# Shaping a minibinder against the response regulator YesN

An arginine projects from a helix of the target, the two-component response regulator YesN from Lachnospiraceae, offering a partner both a positive tip and a long aliphatic stem. The surface around it was the site for an 82-residue minibinder.

Target sequence: MHEEDSQYTPVVRQIMAEVQQNYKEDMNLKTLAYKYHMNASYLGQIFQKEVGCSFAQYLSNTKNGIAKELILNTNMKINDIAKQVGYPDTSYFYRKFKQCYGLSPASLRDMKKY

Starting binder: SEEAVDEKELERILRKARKMARKYRKSVRGIKPGSPEFEEAEEDFEEDFFDEFDEALDFMSNSQIRRLLSILKNVLAEAKKR

The two are predicted to dock like this:
């Protein structure tokens, strides 16, 4: 066997790679489905089935990981971190970050004092 | 094109948001404004309100997200007026 065993179909694997490289850009499932000539609902269903979370959750988890490092390693304002990782709205960032880590960006910022 | 699809989704979301707001107003009828019970109900509603639309926001472009959040914040603000 000369190719790797993959738990992901080729289109899902490619979308995961695009997220890792392009998460700062305006990415959404409708645009990706159009790019790959697929129905958006169907693409969302196979993505969730194979990856274990929605595309939107996968994208936000990627952004949140970078945001976490910025919170821990810099003094950037939370609003500026949200913008830098590609969130269009700071309150939306707070919600997605708390969903991901169980605490708000501000709470994490306060904890780094220890 | 994309605007037509988004318009139907936005209308559906707006109807749901308004329904939730009406339900909230009914639920706090008879609770004294400023009481701990009122403040708790308001906080719980706000969390549930935005959580309800979180998945829809995940399918939108950044400009669509800004627009929808602005609309939802306005619906929330009207629901909270005395």

Nothing was measured in the laboratory: all structures and outcomes were computed.

In the starting model, acidic residues on the binder's helix 2 faced target Arg95 and Lys96, while helix 3 lay along target Pro88, Asp89 and Tyr92. Each variant was built from, and compared with, the best design so far, called the parent. All mutations were in the binder.

## 1. Asp51Glu and Asp54Glu

These helix 2 mutations left the ranking essentially unchanged, and the parent was kept. Both aspartates had formed salt bridges with target Arg95. The longer glutamates did not, and position 54 also lost its hydrogen bond to target Gln99. Its bridge to target Lys96 survived and may have sufficed.

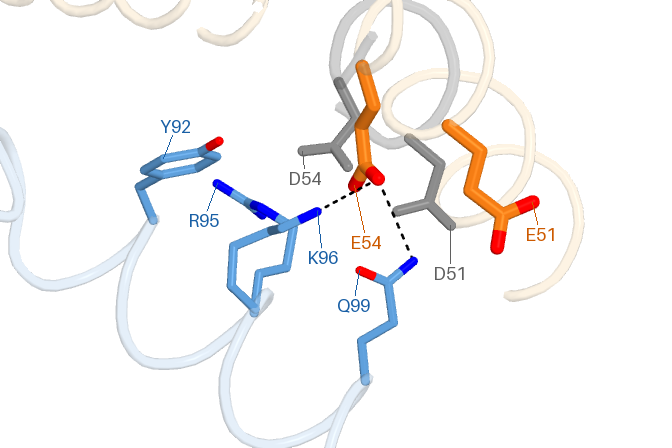
Asp51Glu and Asp54Glu near target Tyr92, Arg95, Lys96 and Gln99, with old side chains gray, new ones orange and target residues blue. Each close-up shows one of several predicted models, with close polar atoms joined by dashes; the discussion ignores those that don't recur across predictions.

## 2. Met60Gln and Ser61Arg

This pair, in the loop before helix 3, ranked worse and was discarded. The original residues had only grazed the target near Asn28, yet the variant could not be placed reliably. Such light contacts did not explain the decline.

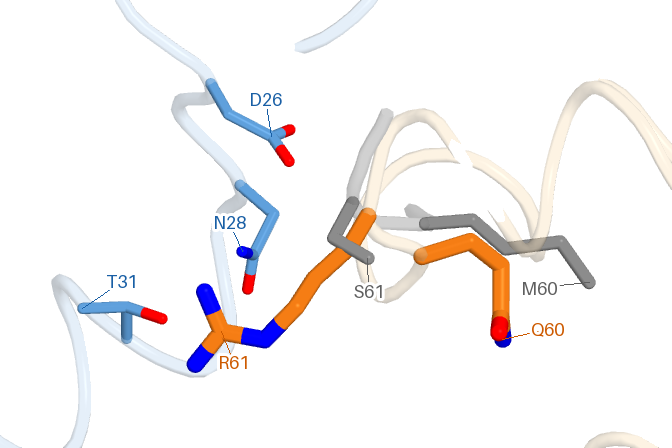
Met60Gln and Ser61Arg beside target Asp26, Asn28 and Thr31.

## 3. Asp6Tyr and Asn62Asp

The predicted effect was neutral, so the parent stood. Tyrosine in the N-terminal loop gave up a salt bridge with target Lys30. On helix 3, Asp62 preserved the asparagine's backbone hydrogen bond to target Asp26 and its packing against Asp26 and Pro88, despite bringing like charges together.

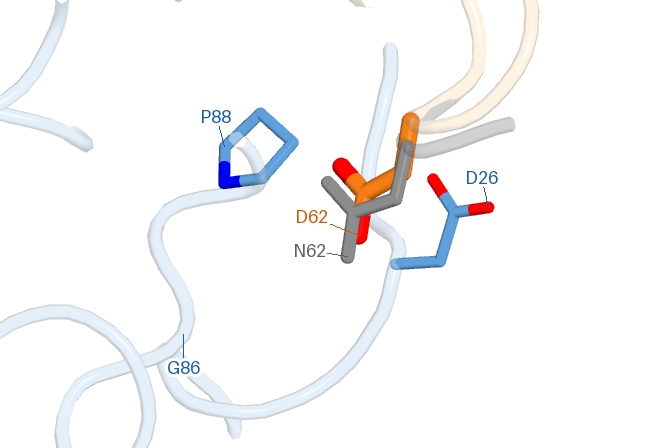
Asn62Asp with target Asp26, Gly86 and Pro88.

## 4. Asp51Ser and Leu69Lys

Together these were predicted to diminish binding sharply, and were dropped. Asp51 had paired with target Arg95, and Leu69, on helix 3, had rested against target Asp89 and Tyr92. No dependable pose emerged. Since position 51 had already lost its bridge harmlessly, the long, charged lysine was the likelier cause.

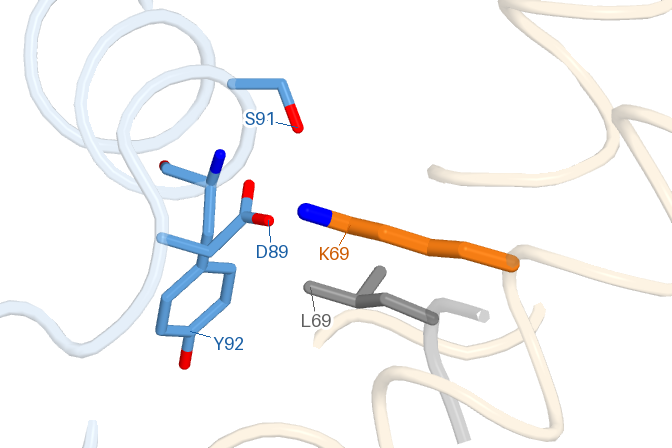
Leu69Lys, laid onto the parent's pose, near target Asp89, Ser91 and Tyr92.

## 5. Glu40Lys and Asn62Tyr

The variant ranked below the parent and was set aside. Its position on the target was uncertain. Glu40, on helix 2, had made no lasting contact, whereas Asn62 had nestled against target Asp26 and Pro88, where an aromatic ring may have been too large.

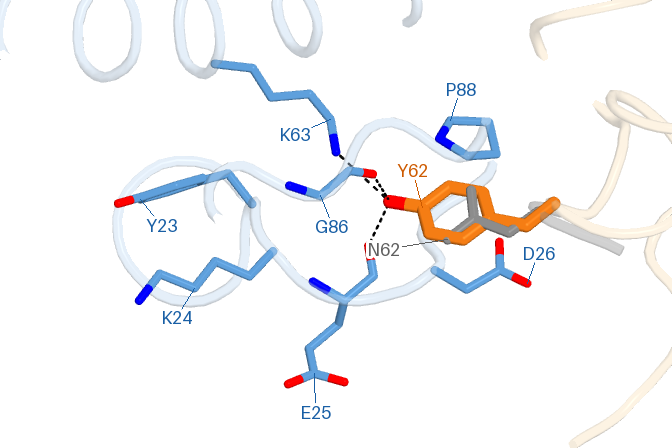
Asn62Tyr among target residues including Glu25, Asp26, Gly86 and Pro88.

## 6. Glu2Leu and Leu69Val

This combination was computed to be favorable and became the parent. Leu2, in the N-terminal loop, brushed target Thr31 and Tyr34, where glutamate had found no steady partner. Val69 still touched target Asp89 but no longer Tyr92, against which binder Phe50 now packed. Binder Ala4 also reached target Asn28. The smaller valine may have eased the fit, although neither mutation was tested alone.

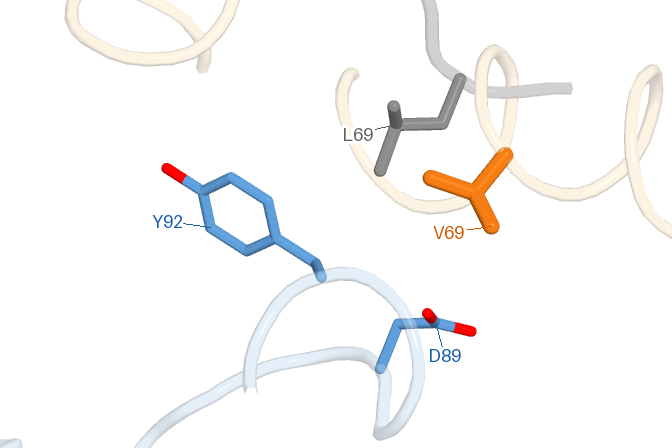
Leu69Val beside target Asp89 and Tyr92.

## 7. Ser61Asp and Asn62Gly

The predicted effect was negative, and neither mutation was retained. Asp61 placed a negative charge near target Asp26. Gly62 kept the backbone hydrogen bond but had no side chain to pack against Asp26 and Pro88. Contacts also shifted along helix 2, where Glu46 replaced Asp51 in pairing with target Arg95, so the cause was unclear.

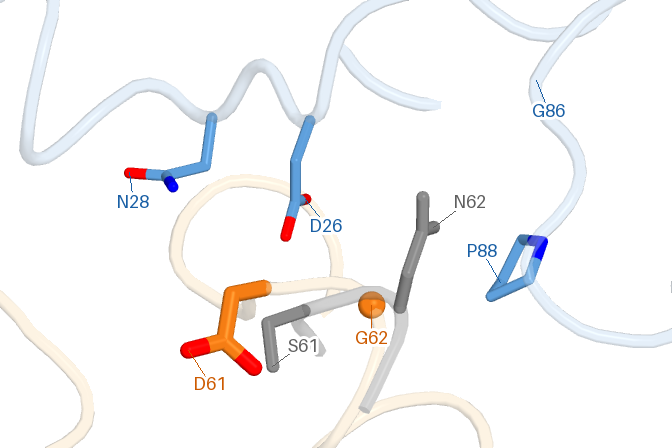
Ser61Asp and Asn62Gly near target Asp26, Asn28, Gly86 and Pro88.

## 8. Phe50Met and Arg66Ile

These mutations ranked level with the parent, which remained. On helix 2, Met50 covered target Tyr92 and Arg95 as phenylalanine had, though not Ser91. On helix 3, Ile66 took over the arginine's packing against target Pro88. Both positions apparently supplied nonpolar surface that other side chains could also provide.

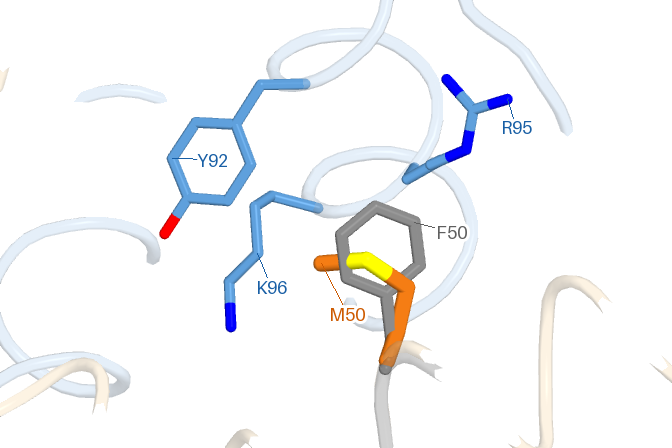
Phe50Met, with the parent laid onto the new pose, near target Tyr92, Arg95 and Lys96.

## 9. Glu3Asp and Ser61Ala

The pair was computed to be unfavorable and was rejected. Shortening residue 3 in the N-terminal loop removed a faint contact with target Lys30, while Ala61, like serine, only skimmed target Asp26. Binder Phe50 lost its packing on target Tyr92, which may have mattered, but the link to either mutation was obscure.

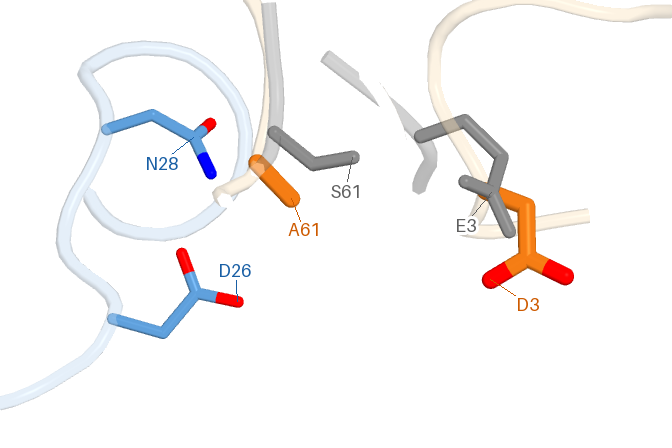
Glu3Asp and Ser61Ala, shown with target Asp26 and Asn28.

## 10. Asp51Ala and Ser61Asn

No appreciable change in binding was predicted, and the parent was retained. Alanine abolished the salt bridge from position 51 to target Arg95, again suggesting that it was dispensable. Asn61 stayed at the fringe, by target Asp26 and Asn28. Elsewhere, some packing was lost while binder Asp58 and Arg66 gained hydrogen bonds to the target's backbone.

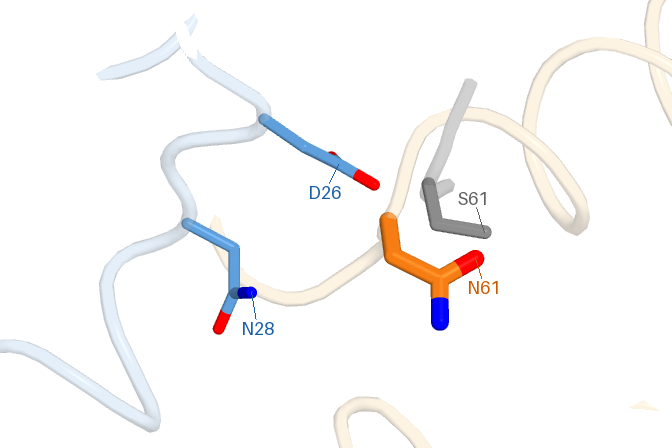
Ser61Asn near target Asp26 and Asn28.

## 11. Arg18Glu and Glu46Phe

These mutations were predicted to boost binding, and both were carried forward. Residue 18, on helix 1, had no steady target contact in either form. On helix 2, Phe46 packed against target Ser91, which glutamate had scarcely reached. The ring probably enlarged the buried surface, though a contribution from the charge reversal at 18 could not be excluded.

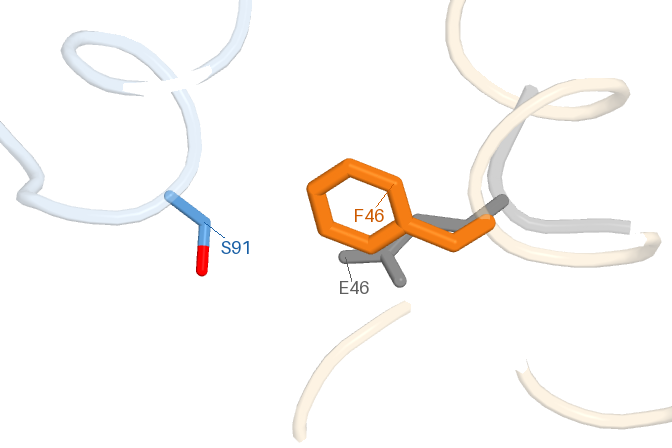
Glu46Phe beside target Ser91.

## 12. Asp51Glu and Val69Tyr

This variant ranked far worse and went no further. Tyr69 lay against target Ser91 and Tyr92 instead of Asp89. Meanwhile, binder Phe46 lost Ser91, and positions 51 and 54 both lost their bridges to target Arg95. Because Glu51 had been tolerated earlier, the bulky tyrosine probably disturbed the seating of helix 2.

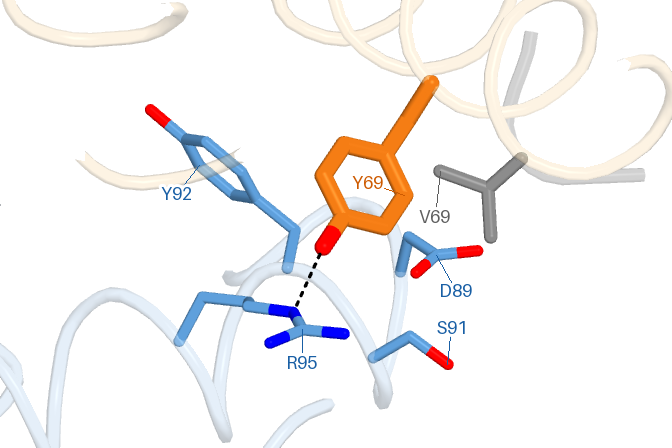
Val69Tyr near target Asp89, Ser91, Tyr92 and Arg95.

## 13. Ser61Asp and Leu72Arg

The predicted effect was positive, making this the new parent. On helix 3, Arg72 donated a hydrogen bond to target Ser91, where leucine had made no stable contact. Asp61 again sat near the like charge of target Asp26. The arginine's reach was thus the more plausible source of the gain, although it was not isolated.

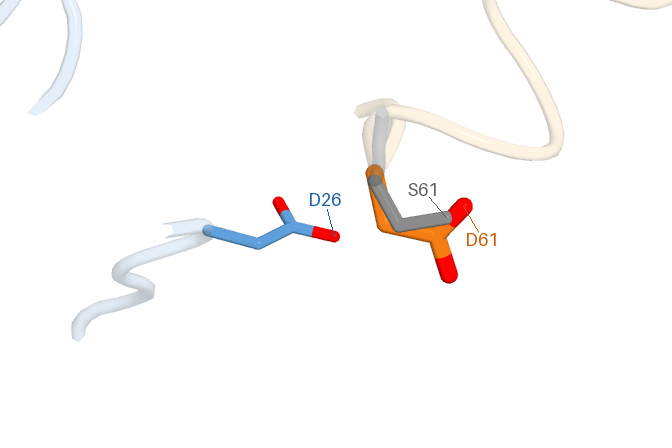
Ser61Asp next to target Asp26.

## 14. Asn62Gly and Leu68Val

The ranking hardly moved, and the parent was unchanged. Residue 68, on helix 3, had no steady partner before or after. Gly62 again gave up packing on target Asp26 and Pro88 while keeping its backbone hydrogen bond. Asp61 and Gly62 had fared worse together in variant 7, so contacts acquired since may have cushioned the loss.

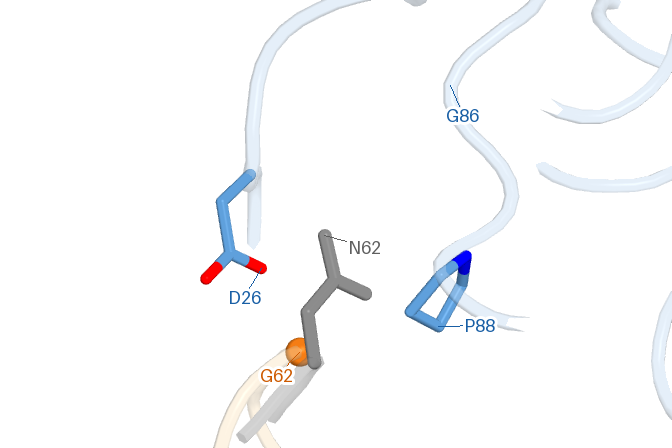
Asn62Gly with target Asp26, Gly86 and Pro88.

## 15. Asp54Thr and Ile65Tyr

The pair was computed to be strongly unfavorable and was abandoned. No trustworthy pose was found. Threonine removed the carboxylate that had engaged target Arg95 and Gln99, while tyrosine added bulk where Ile65, on helix 3, had fitted against target Pro88 and Tyr92. Either could have been responsible.

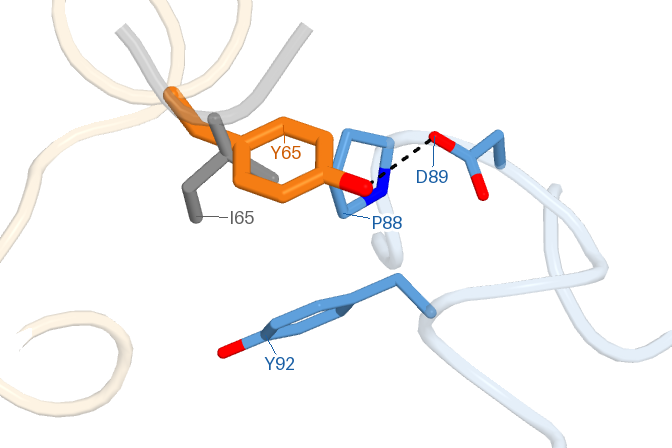
Ile65Tyr near target Pro88, Asp89 and Tyr92.

## 16. Glu47Ile and Lys73Glu

Predicted binding fell steeply, so the parent was kept. Glu47, on helix 2, had formed a salt bridge with target Arg95, and Lys73, on helix 3, another with target Asp89. The variant had no well-defined pose, plausibly because it neutralized the first charge and turned the second from attraction to repulsion.

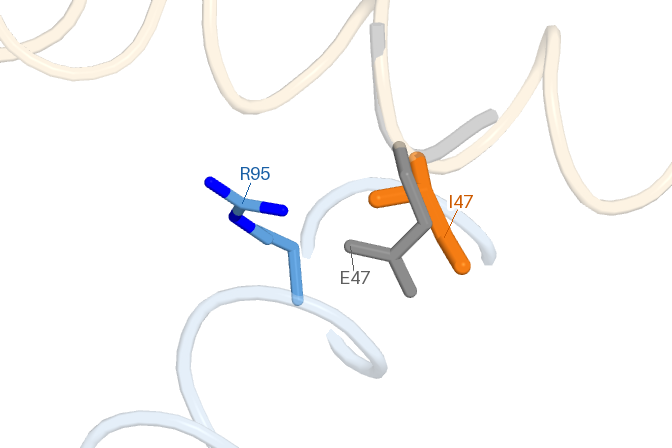
Glu47Ile, laid onto the parent's pose, beside target Arg95.

## 17. Leu2Met and Phe46Leu

These mutations ranked far below the parent and were not adopted. In the parent, Leu2 had packed against target Ala40, and Phe46 against target Ser91 and Arg95. Neither replacement held a steady contact, and a new salt bridge from binder Arg72 to target Asp89 did not compensate. Leucine may have lacked the ring's reach, but the two losses could not be separated.

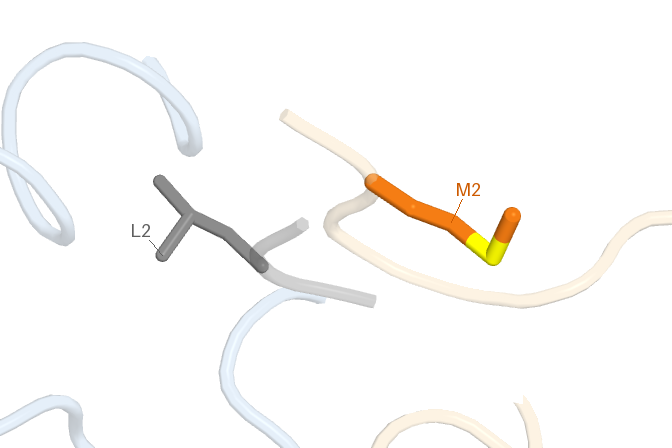
Leu2Met, with the parent laid onto the new pose and no target residue close enough to be drawn.

## The resulting design

Variant 13 was the best overall, carrying Glu2Leu, Arg18Glu, Glu46Phe, Ser61Asp, Leu69Val and Leu72Arg. It ranked far better than the starting binder, and its interface was predicted with confidence.

Final binder: SLEAVDEKELERILRKAEKMARKYRKSVRGIKPGSPEFEEAEEDFFEDFFDEFDEALDFMDNSQIRRLVSIRKNVLAEAKKR

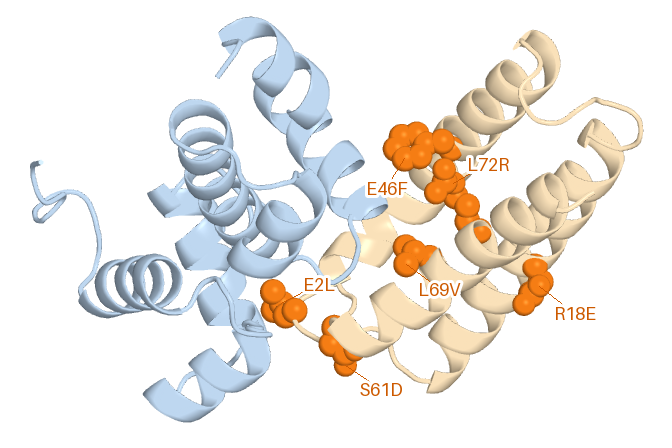
The final complex, with the target pale blue, the binder pale orange and side chains that differ from the start as orange spheres.

## What the target wanted from a binder

The predictions favored nonpolar packing bordered by complementary charges, although paired mutations left individual preferences as inferences. Helix 2 did best with phenylalanine at 46 and phenylalanine or methionine at 50, covering target Ser91, Tyr92 and Arg95, with Leu57 also on Tyr92. Acidic side chains at 47, 54 and 58 met target Arg95 and Lys96, whereas the one at 51 appeared expendable.

On helix 3, the models favored compact residues: a small one at 62, with its backbone hydrogen bond to target Asp26, isoleucine at 65 against target Pro88 and Tyr92, and valine at 69 against target Asp89. Arginine at 72 reached target Ser91, and lysine at 73 paired with Asp89. At the N-terminus, leucine at 2 added a contact with target Ala40.

The changes to avoid, each seen only alongside another mutation, were tyrosine at 62, 65 or 69, lysine at 69, loss of the acid at 47 or 54, an acid at 73, and a smaller residue in place of Phe46.